# Reshaping an antibody interface against a cold shock protein

The target is a cold shock family protein from Pseudomonadota, one of a family known for binding single-stranded nucleic acids. The site covers several strands and their neighbouring loops, where exposed aromatic rings lie among charged side chains.

Target sequence: MTLGQSASHDYESPLRAAERQGRMAMPNGTVKWFNTTKGYGFIAPEGGGKDVFVHISAVEQAGLTGLSDDQKVTFDLIEGRDGRQMAGNLKPE

Starting antibody Fv: VH: QVQLQQSGAELMKPGASVKISCKATGYTFTSDVIEWVKQRPGHGLEWIGEIVPYQGYTNYNEKFKGKATFTADTSSNTAYMQLSSLTSEDSAVYYCARGDPKRRGHMDYWGQGTSVTVSS VL: DIKMTQSPSSMYASLGERVTITCKASQDISNELSWFQQKPGKSPKTLIYRASNLFDGVPSRFSGSGSGQDYSLTISSLEYEDMGIYYCLQDDRIPDTFGSGTKLEIK

Residues are numbered sequentially along each chain, and antibody residues are labelled heavy or light. Every structure and outcome here is computed, and none is measured. Each step applies mutations to the reference, the best design so far, and is judged against it.

## CDR-H2 and the aromatic face

The first step changes heavy Gln55 to Phe and light Arg50 to Gln. The glutamine, in CDR-H2, rests against target Phe53 and Arg84, with a backbone hydrogen bond to the latter. The CDR-L2 arginine forms a salt bridge with target Asp69. If the binder takes on these mutations, its engagement will likely be impaired, so they are dropped. The variant has no reliable placement, though the lost charge pairing is a plausible cost.

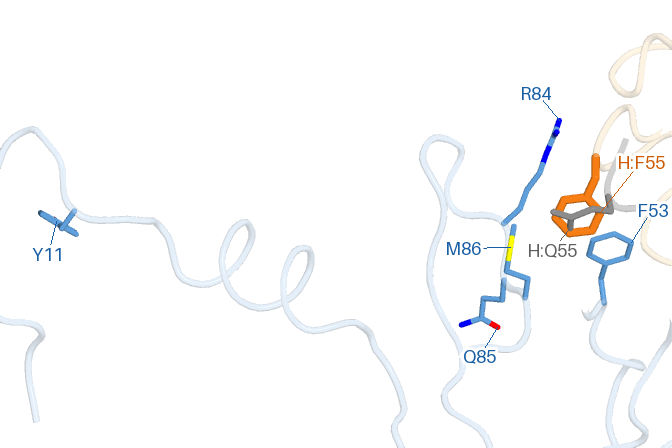
Heavy Gln55 to Phe, with the old side chain gray, the new one orange, and target residues including Phe53, Arg84 and Gln85 blue. Dashes in these pictures mark polar contacts in a single prediction; only those that persist from model to model count as bonds in the text.

The next step changes heavy Ser31 to Asp, Gln55 to Tyr and Pro101 to Phe. The CDR-H1 serine hydrogen-bonds to target Lys32 and Asp51 and touches Phe42, while the CDR-H3 proline meets target Trp33. With these mutations, the modelled binder appears to bind more tightly, and it becomes the reference.

Heavy Phe101 spreads across target Trp33, Tyr40 and Phe42 and makes a backbone hydrogen bond to Trp33. Heavy Tyr55 lies against target Phe53 and Met86 and hydrogen-bonds to the Gln85 backbone. Heavy Asp31 only grazes target Lys50. Fuller coverage of the aromatic face probably outweighs the serine's lost bonds, although no single mutation can take the credit.

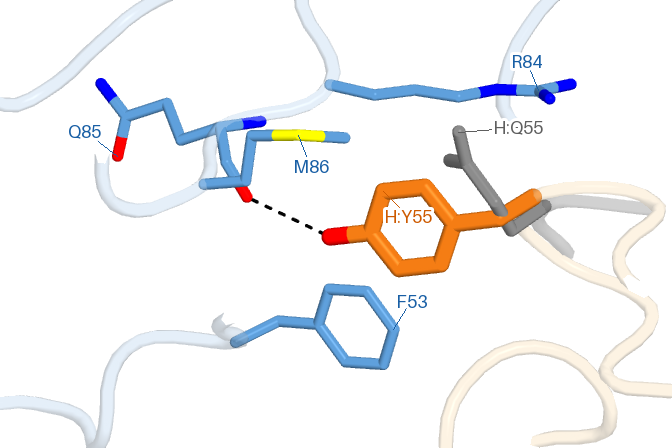
Heavy Gln55 to Tyr beside target Phe53, Gln85 and Met86, with the old binder overlaid on the new pose.

Within CDR-H2, heavy Tyr55 goes to Leu, Tyr57 to His and Asn59 to Trp. Both tyrosines touch target Phe53, and heavy Tyr57 also meets target His55. The asparagine lies against target Lys38 and hydrogen-bonds to its backbone. Following these mutations, the complex shows greatly impaired binding in the prediction. No dependable pose emerges, but tryptophan may be too bulky to replace a small amide beside the target backbone.

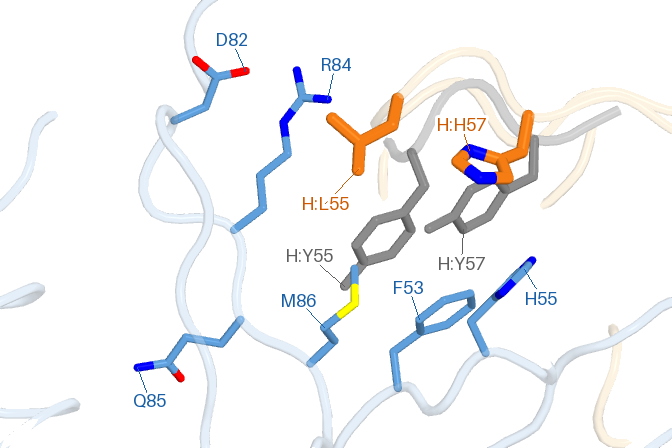
Heavy Tyr55 to Leu and Tyr57 to His, overlaid on the reference pose near target Phe53, His55 and Met86.

## Around target Lys38 and Arg84

Now heavy Asp31 goes to Asn, heavy Tyr57 to Thr and light Asp96 to Leu. The heavy residues border target Lys50 and the Phe53–His55 pair, respectively, and the CDR-L3 aspartate pairs with target Lys38. If the binder undergoes these changes, its complex is expected to form far less readily. The new contacts are uncertain, but leucine cannot balance the lysine's charge.

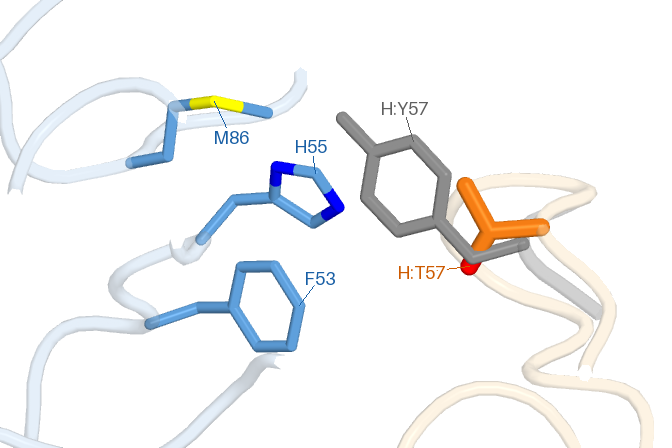
Heavy Tyr57 to Thr, overlaid on the reference pose near target Phe53, His55 and Met86.

Another step combines heavy Asp31 to Gly, heavy Glu50 to His and light Asp96 to Asn. Like light Asp96, the glutamate forms a salt bridge with target Lys38, and it also hydrogen-bonds to target Tyr40. This variant is predicted to leave the binder much less able to bind. Its position is unresolved, and removing both acids probably deprives the lysine of a favorable pocket.

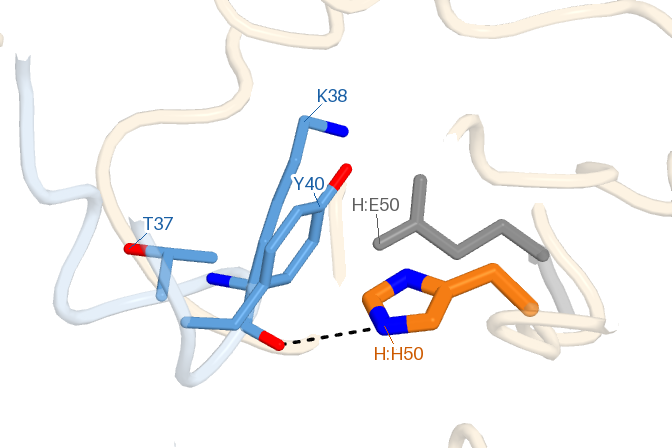
Heavy Glu50 to His beside target Thr37, Lys38 and Tyr40.

Next come heavy Tyr54 to Glu, heavy Asn59 to Asp and light Arg93 to Thr. The tyrosine leans on target Arg84 and makes a backbone hydrogen bond to it, the asparagine holds target Lys38, and the light arginine touches target Thr37. The likely effect is that binding gets much weaker. No trustworthy pose shows why, though all three mutations make already acid-rich binding loops more negative.

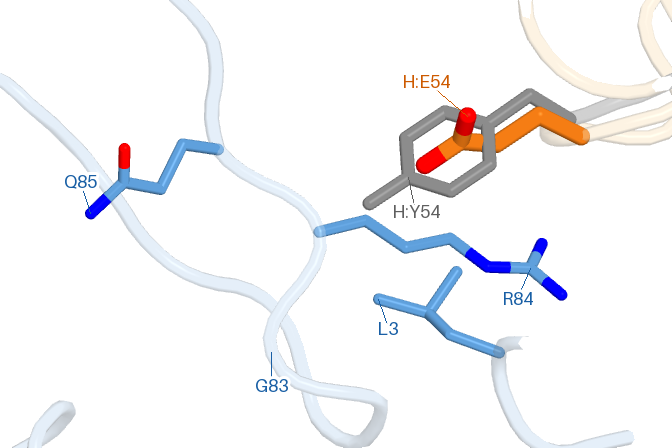
Heavy Tyr54 to Glu, overlaid on the reference pose near target Gly83, Arg84 and Gln85.

The following step changes heavy Val33 to Leu, Tyr57 to Lys and Asn59 to Asp. The valine just brushes target Tyr40, while the other two meet target Phe53, His55 and Lys38. If the binder takes on this set, its engagement will likely be severely impaired. The contacts cannot be assigned, but a charged lysine may be a poor cover for the target's rings.

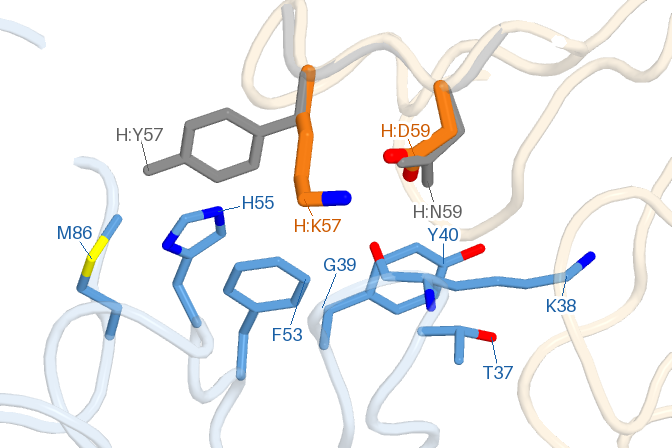
Heavy Tyr57 to Lys and Asn59 to Asp, overlaid on the reference pose near target Lys38, Phe53 and His55.

Larger rings arrive with heavy Tyr54 to Trp, Tyr55 to Trp and Asn59 to Phe, at positions touching target Arg84, Phe53 and Lys38, respectively. With these mutations, the modelled binder appears to bind far less tightly. It finds no clear placement, perhaps because so much bulk crowds one loop.

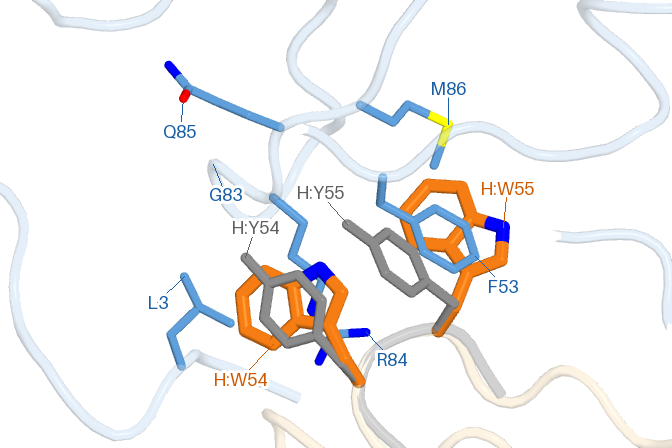
Heavy Tyr54 and Tyr55, each changed to Trp, overlaid on the reference pose near target Phe53, Arg84 and Met86.

Heavy Val33 to Leu and Tyr54 to Ile are then joined by light Asp96 to Arg. The original residues face target Tyr40, Arg84 and Lys38, in that order. Following these mutations, the complex shows sharply impaired predicted binding. The geometry is uncertain, but putting a positive charge where the lysine has an acidic partner plausibly causes repulsion.

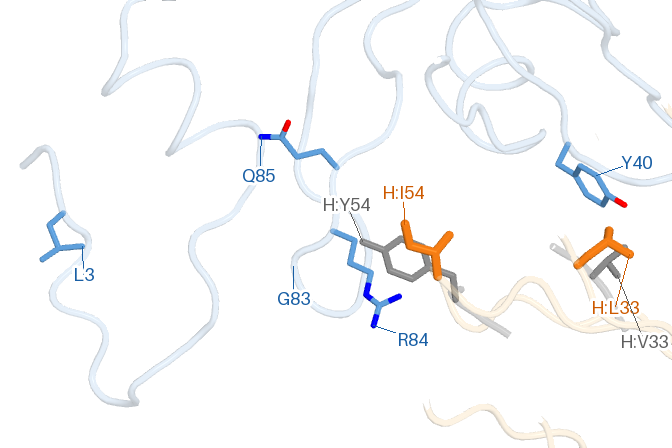
Heavy Tyr54 to Ile and Val33 to Leu with target Tyr40, Arg84 and Gln85.

The next combination is heavy Glu50 to Asp, heavy Tyr54 to Glu and light Arg93 to His, altering partners of target Lys38, Tyr40, Arg84 and Thr37. If the binder undergoes these changes, its complex is expected to form less readily.

Heavy Asp50 keeps the salt bridge and hydrogen bond but no longer nestles against target Lys38. Heavy Glu54 retains the contacts with target Arg84, and light His93 only skims target Thr37. Elsewhere, heavy Phe101 loses its hydrogen bond to target Trp33 and its contact with Tyr40 and Phe42. This suggests that keeping the charge at heavy 50 is not enough when the surrounding fit loosens.

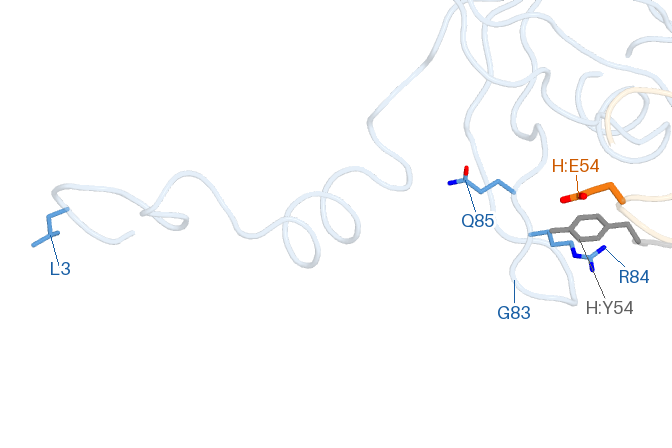
Heavy Tyr54 to Glu beside target Gly83, Arg84 and Gln85.

## CDR-H3 and the neighbouring loops

Still on the reference from the second step, heavy Tyr55 goes to Ile, Asn59 to Gln and Phe101 to Trp. The two original rings cover the target's aromatic face, and the asparagine binds the target Lys38 backbone. This variant is predicted to leave the binder far less able to bind. Without a settled pose, one can only infer that similar chemistry in a different shape may fit poorly.

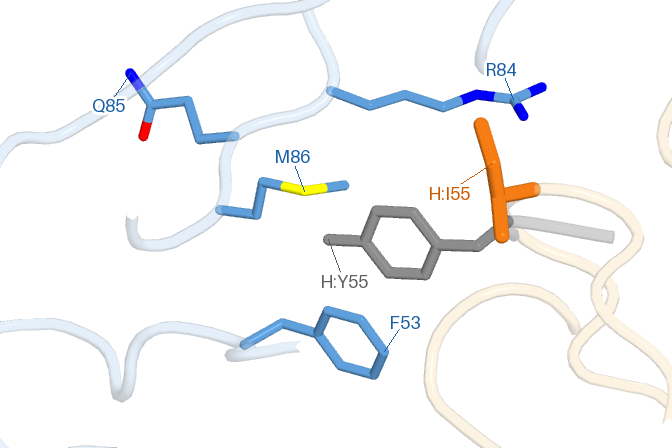
Heavy Tyr55 to Ile, overlaid on the reference pose near target Phe53, Gln85 and Met86.

Another step returns heavy Phe101 to Pro and changes light Ile94 to Leu. The phenylalanine spans target Trp33, Tyr40 and Phe42. The isoleucine touches target Thr37 and Lys38, with a backbone hydrogen bond to Thr37. The likely effect is that binding gets much weaker.

The pose shifts, heavy Pro101 makes no lasting contact, and light Leu94 keeps its packing but loses the hydrogen bond. Heavy Arg104 also lets go of target Trp33 and Asp69. The ring may therefore help seat CDR-H3 as a whole, although the light mutation could contribute.

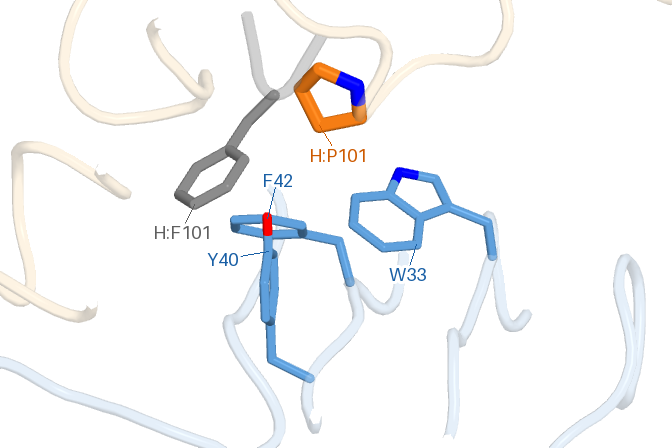
Heavy Phe101 to Pro with target Trp33, Tyr40 and Phe42.

Heavy Glu50 to Trp and Tyr54 to Leu then replace partners of target Lys38 and Arg84. If the binder takes on this pair, its engagement will likely be greatly impaired. No convincing arrangement results, possibly because a large neutral ring both removes a salt bridge and obstructs the lysine.

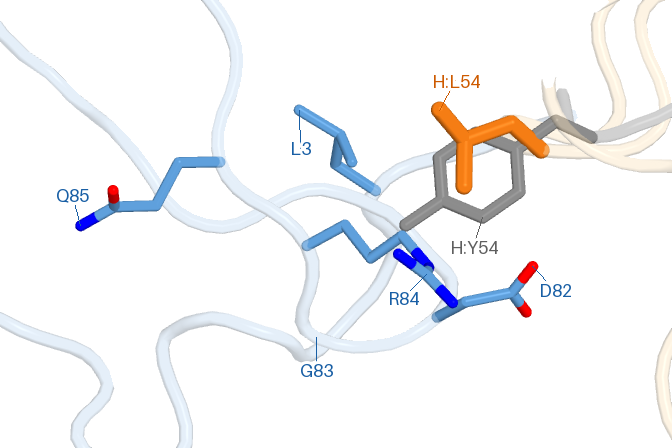
Heavy Tyr54 to Leu beside target Asp82, Arg84 and Gln85.

Next, heavy Glu50 goes to Asn, Asn59 to Glu and Phe101 to Thr. The first two hold target Lys38, and the third covers the rings around target Trp33. With these mutations, the modelled binder appears to bind much less tightly.

Heavy Asn50 hydrogen-bonds to the target Lys38 backbone but offers no salt bridge, and heavy Glu59 makes only glancing contacts. Heavy Thr101 keeps the backbone bond and touches target Tyr40 and Phe42, yet no longer packs against Trp33. The relocated acid seems unable to stand in for the original, and threonine probably covers too little surface.

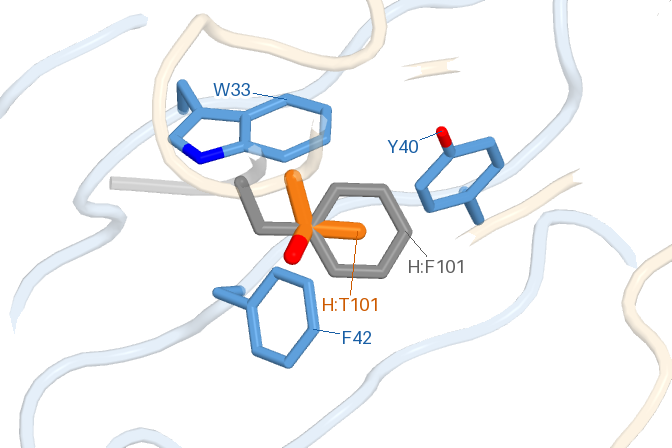
Heavy Phe101 to Thr with target Trp33, Tyr40 and Phe42.

## The rim formed by CDR-H1, CDR-H2 and CDR-L3

This step changes heavy Asp31 to Asn, heavy Tyr55 to Val and light Asp92 to Tyr. The heavy aspartate grazes target Lys50, the tyrosine reaches target Phe53, Gln85 and Met86, and the light aspartate makes a backbone hydrogen bond to target Asn35. Following these mutations, the complex shows severely impaired computed binding. Its contacts are unclear, but valine probably lacks the reach of tyrosine, as well as its hydroxyl.

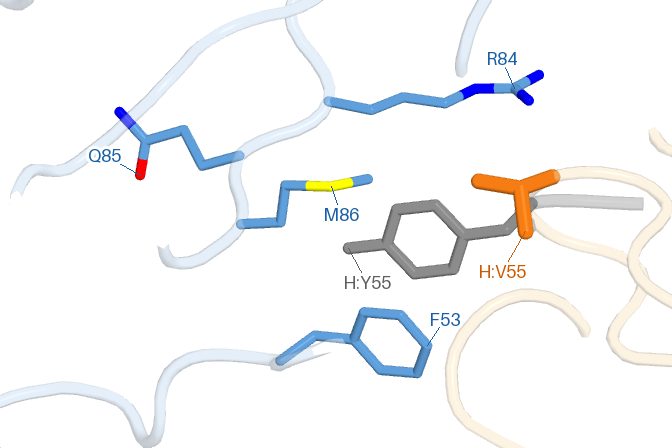
Heavy Tyr55 to Val, overlaid on the reference pose near target Phe53, Gln85 and Met86.

Now heavy Thr30 goes to Ser, heavy Tyr54 to Gly and light Arg93 to Asn. The threonine has no stable target contact, the tyrosine leans on target Arg84, and the light arginine touches target Thr37. If the binder undergoes these changes, its complex is expected to form far more readily, and all three pass into the reference.

Heavy Ser30 now touches and hydrogen-bonds to target Arg84. Heavy Gly54 lightly brushes target Arg81 and Arg84, as light Asn93 does target Thr37. Removing the side chain at heavy 54 may let Arg84 reach CDR-H1, which the larger Glu, Trp, Ile and Leu might not allow. No variant tests the glycine alone.

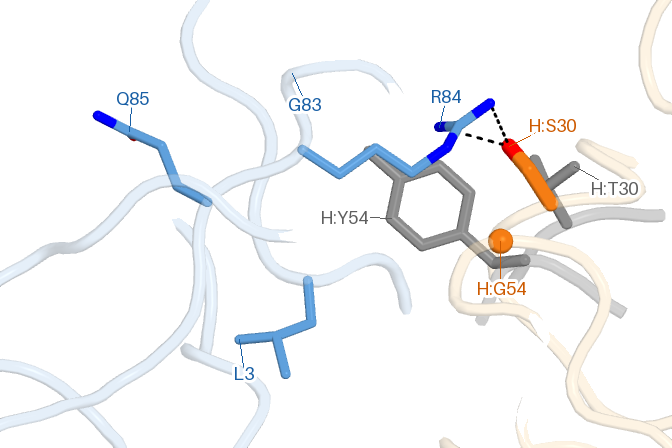
Heavy Tyr54 to Gly and Thr30 to Ser beside target Gly83, Arg84 and Gln85.

On this reference, heavy Tyr57 goes to Leu and light Ile94 to Val. The tyrosine covers target Phe53 and His55, and the isoleucine meets target Thr37 and Lys38. This variant is predicted to leave the binder better able to bind, and both mutations are kept.

The smaller residues preserve those contacts, while the pose shifts and light Asp92 gains a backbone hydrogen bond to target Asn35. Trimming nonpolar side chains may let the loops settle more comfortably, but the contacts explain the gain only in part.

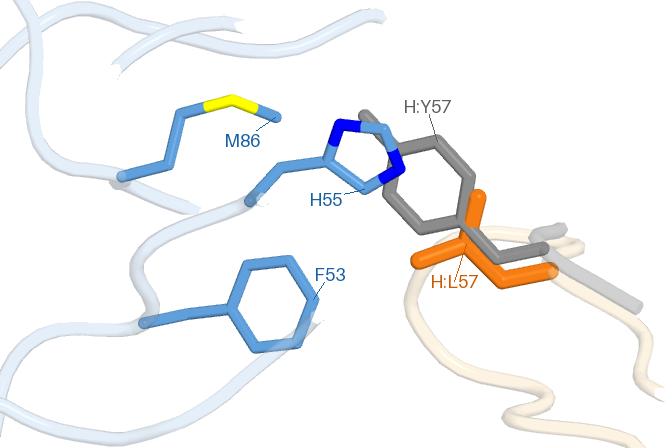
Heavy Tyr57 to Leu with target Phe53, His55 and Met86.

## The whole interface

The best design carries heavy Ser30, Asp31, Gly54, Tyr55, Leu57 and Phe101, with light Asn93 and Val94. It is predicted to bind far better than the start, and its interface is modelled with confidence.

Final sequence: VH: QVQLQQSGAELMKPGASVKISCKATGYTFSDDVIEWVKQRPGHGLEWIGEIVPGYGLTNYNEKFKGKATFTADTSSNTAYMQLSSLTSEDSAVYYCARGDFKRRGHMDYWGQGTSVTVSS VL: DIKMTQSPSSMYASLGERVTITCKASQDISNELSWFQQKPGKSPKTLIYRASNLFDGVPSRFSGSGSGQDYSLTISSLEYEDMGIYYCLQDDNVPDTFGSGTKLEIK

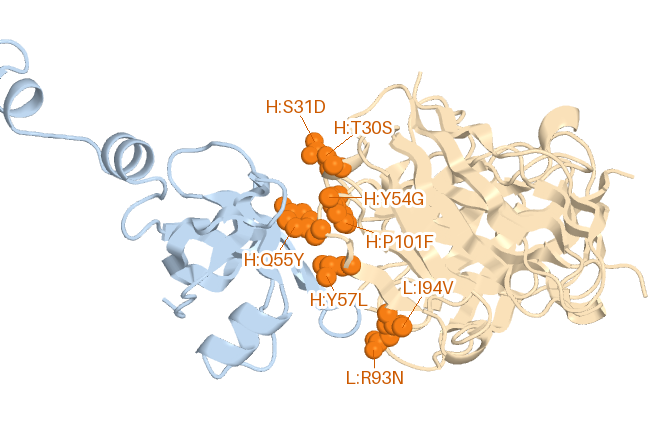
The final complex, with the target pale blue, the binder pale orange, and side chains that differ from the start as orange spheres.

Because the mutations come in groups, the preferences at single positions are inferences. On the aromatic face, the predictions favor Phe at heavy 101 over target Trp33, Tyr40 and Phe42, and Tyr at heavy 55 to cover target Phe53 and reach the Gln85 backbone. Heavy 57 suits a hydrophobic side chain such as Leu, while heavy Arg104 adds contact with target Trp33 and a salt bridge to Asp69.

Around target Lys38, they favor acids at heavy Glu35, heavy Glu50 and light Asp96, supported by the small amide of heavy Asn59 and a compact branched residue at light 94. Near target Arg84, they favor open space at heavy 54, a hydroxyl at heavy 30, and an acid at heavy 31, which in the final design pairs with target Lys50 and Arg84.

The predictions disfavor combinations that strip acids from around target Lys38, replace heavy Asn59, Tyr55 or Phe101, or crowd CDR-H2 with larger rings.